The target was a dinitrogenase iron-molybdenum cofactor biosynthesis protein from Thermoprotei.

Target sequence: MAMIIAIPTEVVGGSLQLSLHFGRAQYFTFVEVSDNNYRVLETVENPHKTHGRGEHGTLIELLKSRRVNAVVVGGIGPRALQDLIEVGIKVYYVPEGLSLELNDVVKALINDELEEVSEHYSIYRHHECEHHRH

Starting nanobody, numbered sequentially rather than by an antibody scheme: QVQLQESGGGLVQAGGSLRLSCAASGTISNFFLVGWYRQAPGKERELVAGIFSGGVTYYADSVKSRFTISRDNAKNTVYLQMNSLKPEDTAVYYCAAIGVNNLSEVYWGQGTQVTVSS

The two are predicted to dock like this:
């Protein structure tokens, strides 16, 4: 069954990579994934690049209009995560140490190498309250 | 196969302009990214400007406001208008296309030399 994913992306060193800043990414790249294959559908500018109240609502509407089932992130704020969960969009996390190159990120999702964050929401919120810095 | 053919390079004085063209054998809108890379001697190849399949453009900071990328889907051609050229823009410019099904596979043109004299 095909899954449409949205990936926050930016150009780094001449290549398109996962952006570590979900809300302030340069672009969102939409990819259709089925079985062991994928097809890039489009890349759009992130509406959040321009400042203003209600920008999270604009991004959510963009994702819904593209029938997005999941997003892949390297980092995401708690408000954005909550907004995605509330509209039924799954969130997958790329752990430190994995390649951020777009092809590699998509292949990692296909190979079930990414952890789904929405199942671990309470754990994430718990650690947010601690001031243990390394 | 996909073939890309560049034209429009040459020698120009600083402050001048050139327009590069890239004609493709396939439909350009079927590519994730079609764009221009450049490589100066001793430097790594860098993406200078690109058009994603949805029409959104990218420009490297070093060329922003001076270069404009555009496409003509009817002619399967991508253009790079280069204004206010600087000696630092001297490089071989390559047209490139990246397919939607395998982002690691890049199709390259042969390259066209741009030389900006001071």
């Amino acid at each position: 069954m095909a899954m449409i994913i949205a990936i926050p992306t930016e150009v780094v060193g001449g290549s398109l990579q996962l952006s570590l800043h979900f809300g302030r990414a340069q672009y969102f790249t939409f990819v259709e994934v089925s079985d062991n294959n994928y097809r890039v559908l489009e890349t759009v500018e992130n509406p959040h690049k321009t400042h203003g109240r209600g920008e999270h609502g604009t991004l959510i509407e963009l994702l819904k209009s593209r029938r997005v089932n999941a997003v892949v992130v390297g980092g995401i704020g708690p408000r954005a995560l909550q907004d995605l969960i509330e509209v039924g969009i799954k969130v997958y996390y790329v752990p430190e140490g994995l390649s951020l190159e777009l092809n590699d990120v998509v292949k990692a999702l296909i190979n079930d190498e990414l952890e789904e964050v929405s199942e671990h929401y309470s754990i994430y919120r718990h650690h947010e309250c601690e001031h243990h810095r390394h | 196969q996909v073939q890309l053919q560049e034209s429009g390079g040459g020698l120009v004085q600083a402050g001048g302009s050139l327009r590069l063209s890239c004609a493709a054998s396939g439909t350009i809108s079927n590519f994730f990214l079609v764009g221009w890379y450049r490589q100066a001697p001793g430097k790594e190849r860098e993406l200078v400007a690109g058009i994603f399949s949805g029409g959104v453009t990218y420009y490297a900071d070093s060329v922003k406001s001076r270069f404009t990328i555009s496409r003509d889907n009817a002619k399967n051609t991508v253009y790079l208008q280069m204004n206010s050229l600087k000696p630092e823009d001297t490089a071989v410019y390559y047209c490139a296309a990246i397919g939607v099904n395998n982002l690691s596979e890049v199709y390259w043109g042969q390259g066209t030399q741009v030389t900006v004299s001071s």

All structures and mutation effects here were inferred from computed predictions, and none was measured.

## Y58R

Binder Y58, in CDR2, packed against target V11. Basically, Y58R pushed predicted binding far downward, and the starting design remained the working design. No reliable pose emerged, but a charged side chain was probably a poor substitute for a ring beside nonpolar valine.

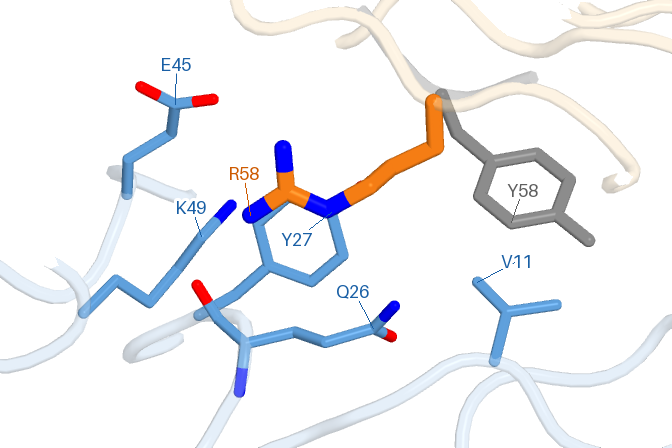
Y58R overlaid on the earlier pose near target V11 and Y27, with the old side chain gray, the new one orange and target residues blue. Here and below, any dashes link polar atoms that lie close in one sampled model; the discussion ignores those that don't recur across predictions.

## G54R

G54, also in CDR2, had no consistent contact with the target. In the prediction, G54R appeared to compromise binding severely and was dropped. The mutant had no dependable pose. The loop may have needed glycine's flexibility or lacked room for arginine.

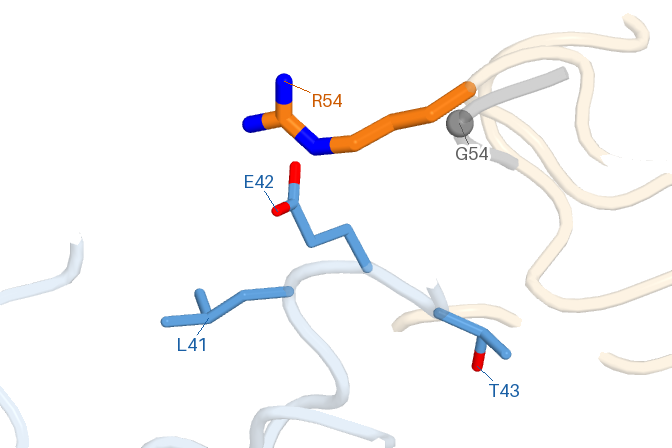
G54R overlaid on the earlier pose near target L41, E42 and T43.

## L103F

Binder L103, in CDR3, packed against target Y38, V40, L102 and N103, with a backbone hydrogen bond to Y38. With L103F in place, predicted engagement was about as good as the working design's, so leucine stayed. Phenylalanine kept all these contacts, suggesting that either hydrophobe suited the patch. Binder F32 also reached target T29 and L102, and binder L47 reached target V11, without evident benefit.

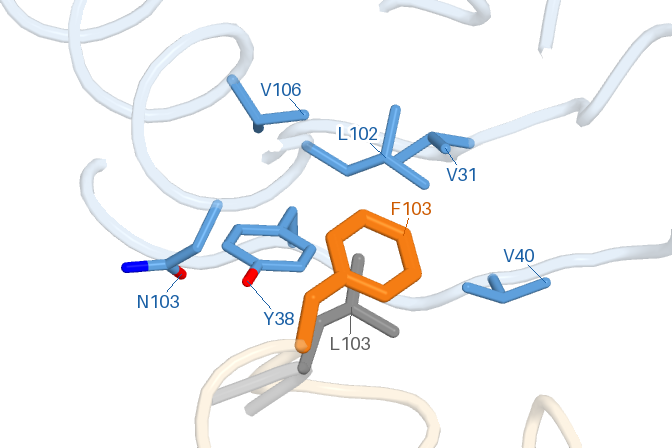
L103F beside target Y38, V40, L102 and N103.

## F52I/V100F/L103F

Binder F52, in CDR2, lay against target L16, Y27 and T43. V100, in CDR3, packed on target R39 and V40 and hydrogen-bonded to V40, backbone to backbone, while L103 covered the patch around target Y38. Our model suggested that this mutant greatly hindered recognition, and it was discarded. It had no credible pose. Since L103F alone was tolerated, suspicion fell on losing the ring at 52, adding bulk at 100, or both.

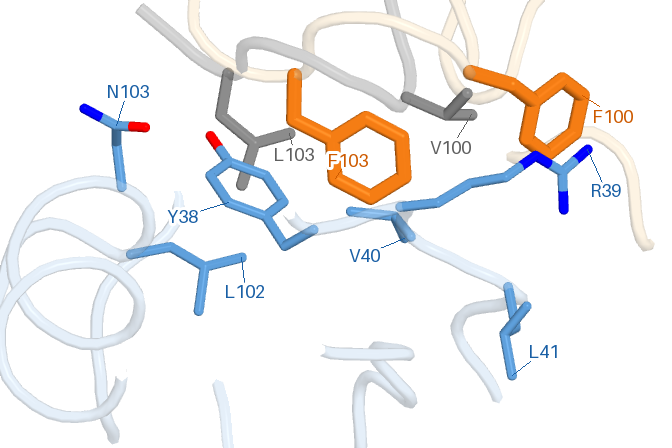
V100F and L103F overlaid on the earlier pose near target Y38, R39, V40 and L102.

## V56I

V56, in CDR2, rested on target Y27 and V44. Basically, V56I pushed predicted binding nowhere, and valine was retained. Isoleucine touched target V44 and E45 but no longer Y27, apparently an even trade between similar branched side chains.

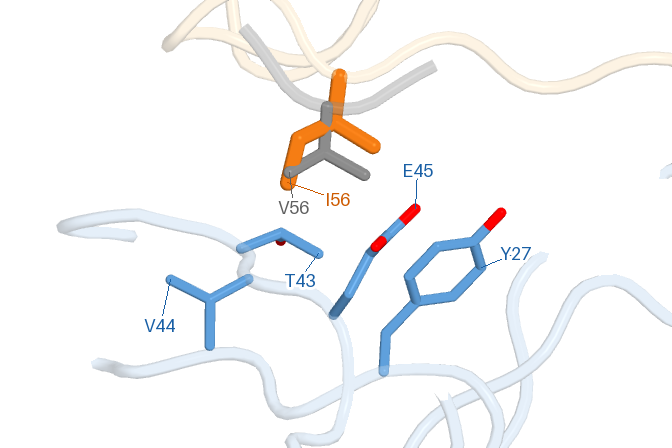
V56I beside target Y27, V44 and E45.

## S53T

S53, in CDR2, only grazed target L41 and E42. In the prediction, S53T appeared to boost binding, and this mutant became the working design. Threonine packed on target E42 and formed a backbone-to-backbone hydrogen bond with target T43, while binder F32 gained contact with target L102. Threonine favors extended backbones, which may have helped the loop pair with the target strand.

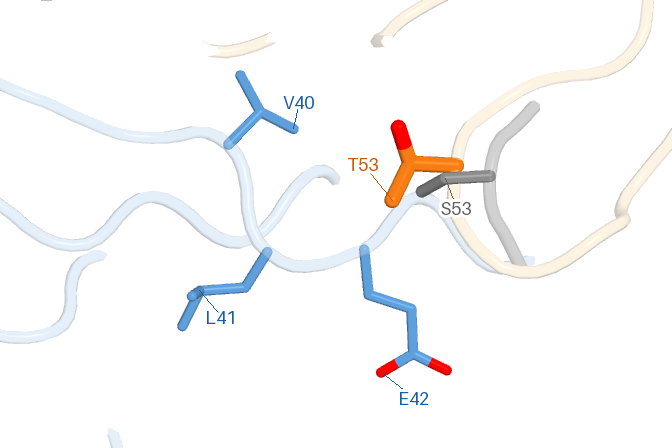
S53T beside target V40, L41 and E42.

## F32I/T57S/N101W

F32, in CDR1, packed against target L16, V40 and L102. Binder T57 brushed target Y27, and binder N101 brushed target Y38 and R39. With these mutations in place, modelled engagement was far worse than the working design's, and none was kept. No reliable pose was found. Reduced packing at 32 or crowding by tryptophan could have been responsible, but the effects could not be separated.

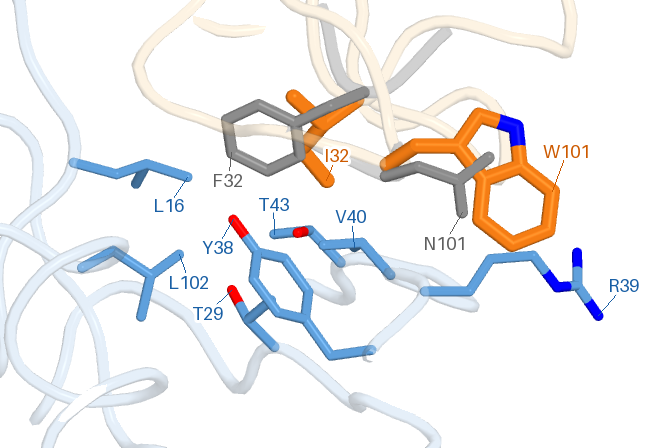
F32I and N101W near target L16, Y38, R39, V40 and L102.

## V100A

Binder V100 packed on target R39 and V40 and shared a backbone hydrogen bond with V40. Our model suggested that V100A enhanced recognition, and it joined S53T in the working design. Alanine kept the bond but lost the packing, and binder L103 lost contact with target V40. Binder S104, however, gained hydrogen bonds to target N103 and K107. Removing valine's branch may have let CDR3 settle differently.

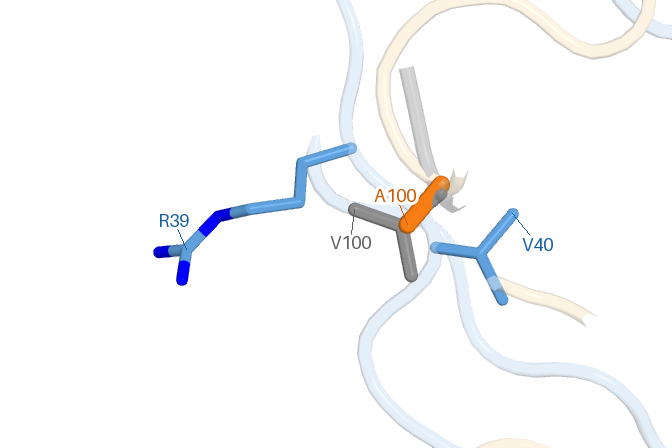
V100A beside target R39 and V40.

## T53L/G99N/S104D

Binder T53 packed on target L41 and E42 and bonded to the backbone of T43. In CDR3, G99 had no steady contact, and S104 hydrogen-bonded to target N103 and K107. Basically, the three mutations pushed predicted binding upward, and all entered the working design.

L53 kept the backbone bond and packed on target V40 and L41. Binder D104 kept the bond to target N103 and formed a salt bridge with K107. N99 made no steady contact, and binder L103 regained target V40. Hydrophobic packing and charge pairing were both plausible contributors, but no mutation was tested alone.

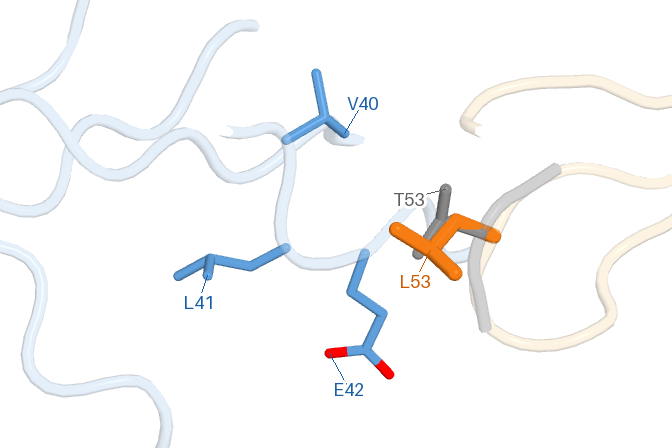
T53L beside target V40, L41 and E42.

## V56F

Binder V56 now touched target Y27, V44 and E45. In the prediction, V56F appeared to compromise binding badly and was rejected. Phenylalanine touched Y27 and E45 but lost V44, and binder F52 lost its contact with target Y27. The ring was probably too bulky and disturbed the neighboring packing.

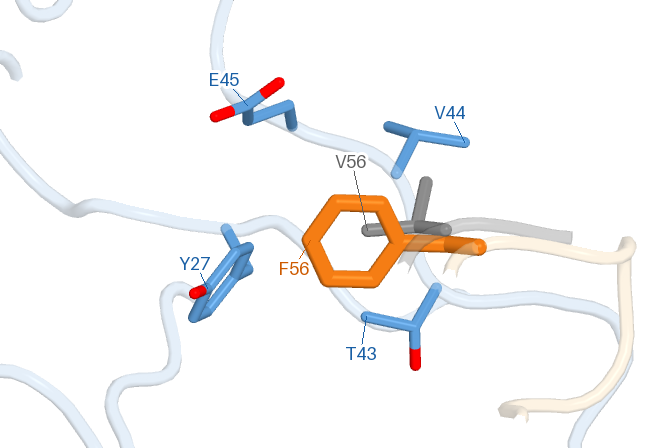
V56F beside target Y27, V44 and E45.

## L53F

Binder L53 packed on target V40 and L41 and bonded to the backbone of T43. With L53F in place, predicted engagement was far worse than the working design's, so leucine stayed. Only the L41 contact survived, and binder D104 came close to the like-charged target D104. The rigid ring may have pried the paired backbones apart.

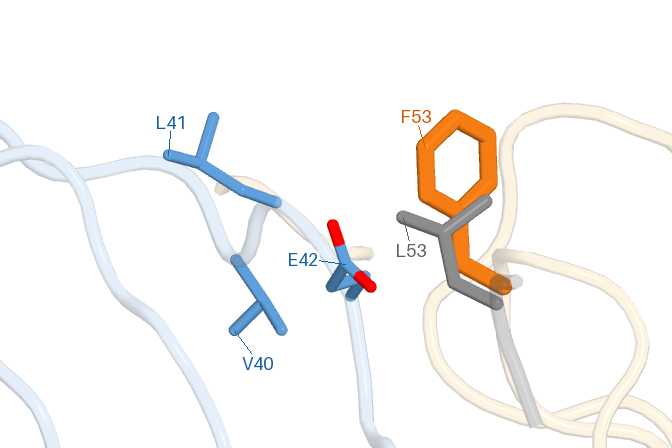
L53F beside target V40, L41 and E42.

## A100K

Binder A100 contributed a backbone hydrogen bond to target V40. Our model suggested that A100K left recognition about the same, and alanine was kept. Lysine preserved the bond and packed on target R39. Binder L47 gained a backbone bond with target G14, and binder T57 and Y58 gained contacts with target Y27, while binder N101 and L103 lost target R39 and V40, respectively. Evidently position 100 did not have to be small.

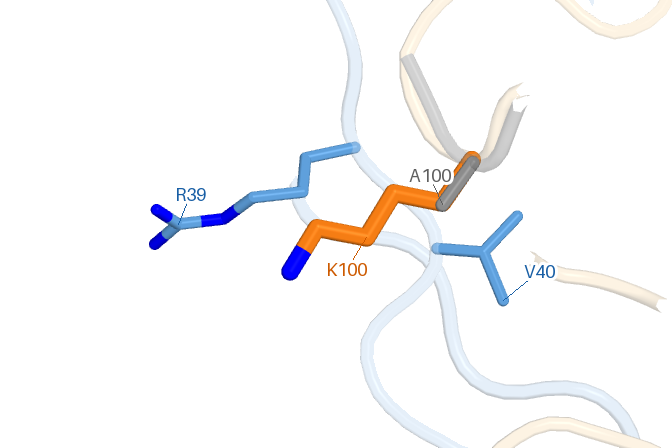
A100K beside target R39 and V40.

## F52Q/A100L/L103Q

Binder F52 packed on target L16, Y27 and T43, A100 bonded to target V40, and L103 covered target Y38, V40, L102 and N103. Basically, this mutant pushed predicted binding steeply downward and was set aside. It had no dependable pose. Placing polar glutamines on two largely hydrophobic patches was a likely cause, though A100L could not be excluded.

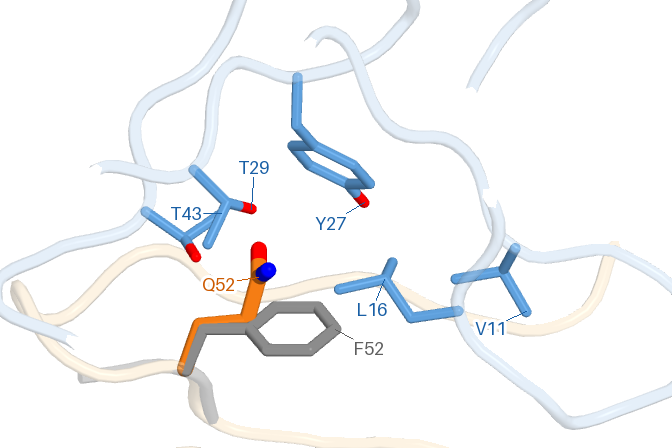
F52Q overlaid on the earlier pose near target L16, Y27 and T43.

## L53Y/N102Y/L103Y

Binder L53 lay along target V40, L41 and T43, binder N102 skimmed target Y38, and binder L103 sat on the patch around Y38. In the prediction, the three tyrosines appeared to compromise binding severely, and none was adopted. No credible pose formed. Given the result for L53F, the ring at 53 may have been enough to explain this.

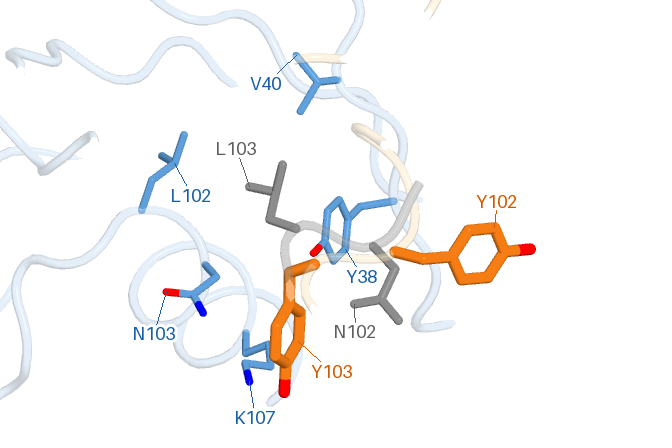
N102Y and L103Y overlaid on the earlier pose near target Y38, V40, L102 and N103.

## F32M

Binder F32 packed against target L16, V40 and L102. With F32M in place, modelled engagement roughly matched the working design's, and phenylalanine stayed. Methionine kept L16 and V40 but lost L102, while binder Y37 gained a hydrogen bond to the backbone of target G14. A long, flexible hydrophobe seemed able to stand in for the ring.

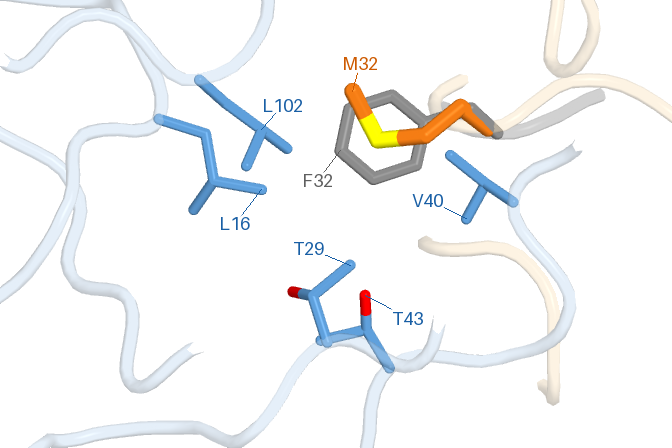
F32M beside target L16, V40 and L102.

## V56L/Y58K/L103Y

Binder V56 touched target Y27, V44 and E45, Y58 touched target V11, and L103 covered the patch around target Y38. Our model suggested that this mutant strongly hindered recognition, and it was dropped. It had no reliable pose. Y58K echoed the positive charge of Y58R, making it a suspect, but the other mutations may also have contributed.

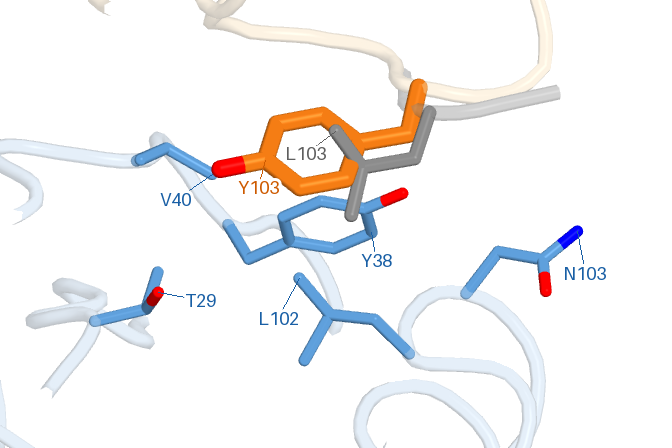
L103Y overlaid on the earlier pose near target Y38, V40, L102 and N103.

## F52W

Binder F52 lay against target L16, Y27 and T43. Basically, F52W pushed predicted binding downward, so phenylalanine remained. Tryptophan touched the same three residues, leaving the loss unexplained by contacts. Its larger ring may have fitted less comfortably.

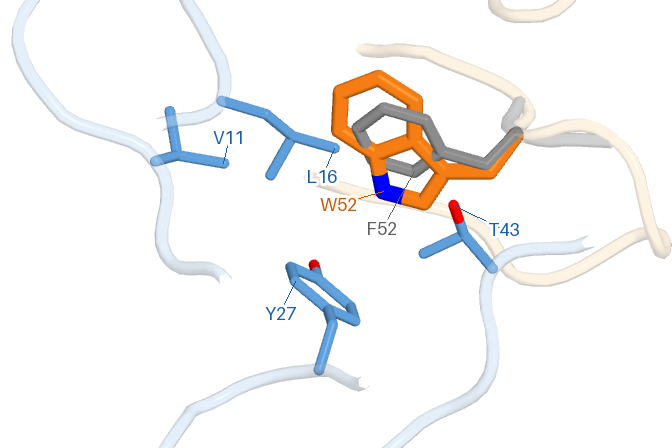
F52W beside target L16, Y27 and T43.

## F32V/Y58D/L103I

Binder F32 packed on target L16, V40 and L102, Y58 on target V11, and L103 on the patch around target Y38. In the prediction, this mutant appeared to compromise binding heavily and was rejected. The nanobody took a different pose, with V32 and I103 on target Y121. D58 packed on target P78, formed a salt bridge with R79 and hydrogen-bonded to Y124. Changing three packing residues together probably undermined the original site.

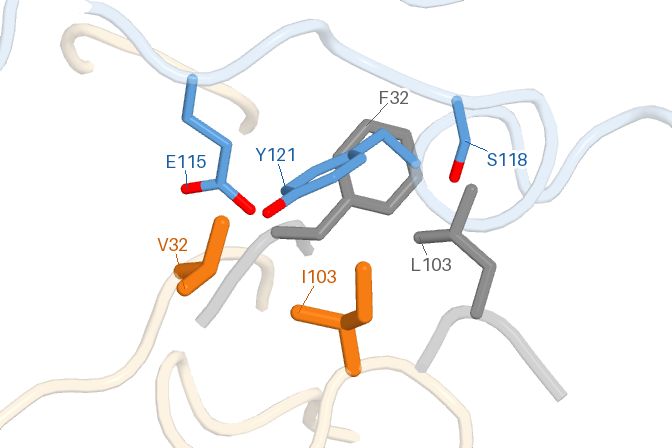
F32V and L103I near target E115, S118 and Y121, with the earlier binder overlaid on the mutant's pose.

## Final design and target preferences

The best design carried S53L (by way of threonine), G99N, V100A and S104D. It had a confidently modelled interface and was predicted to bind far better than the start.

Final sequence: QVQLQESGGGLVQAGGSLRLSCAASGTISNFFLVGWYRQAPGKERELVAGIFLGGVTYYADSVKSRFTISRDNAKNTVYLQMNSLKPEDTAVYYCAAINANNLDEVYWGQGTQVTVSS

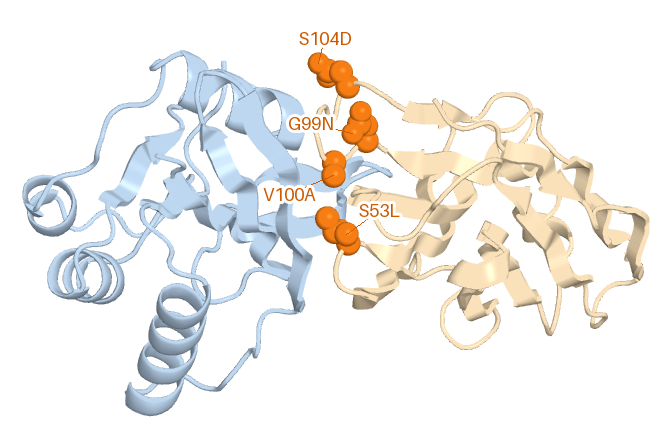
The final complex, with the target pale blue, the binder pale orange and side chains that differ from the start as orange spheres.

The predictions favored hydrophobic packing on the target's strands, anchored by backbone hydrogen bonds from binder 53 to target T43, binder 100 to target V40, and binder 103 to target Y38. The preferred binder side chains were phenylalanine or methionine at 32, phenylalanine at 52, valine or isoleucine at 56, tyrosine at 58, and leucine or phenylalanine at 103. Alanine beat valine at 100, and lysine did about as well as alanine. Leucine at 53 and aspartate at 104, facing target K107, were favored as part of one combination with N99.

The predictions argued against phenylalanine at 53 or 56, tryptophan at 52, and arginine at 54 or 58. Every mutant that replaced several of the packing residues at 32, 52, 53, 56, 58 and 103 at once also fared far worse.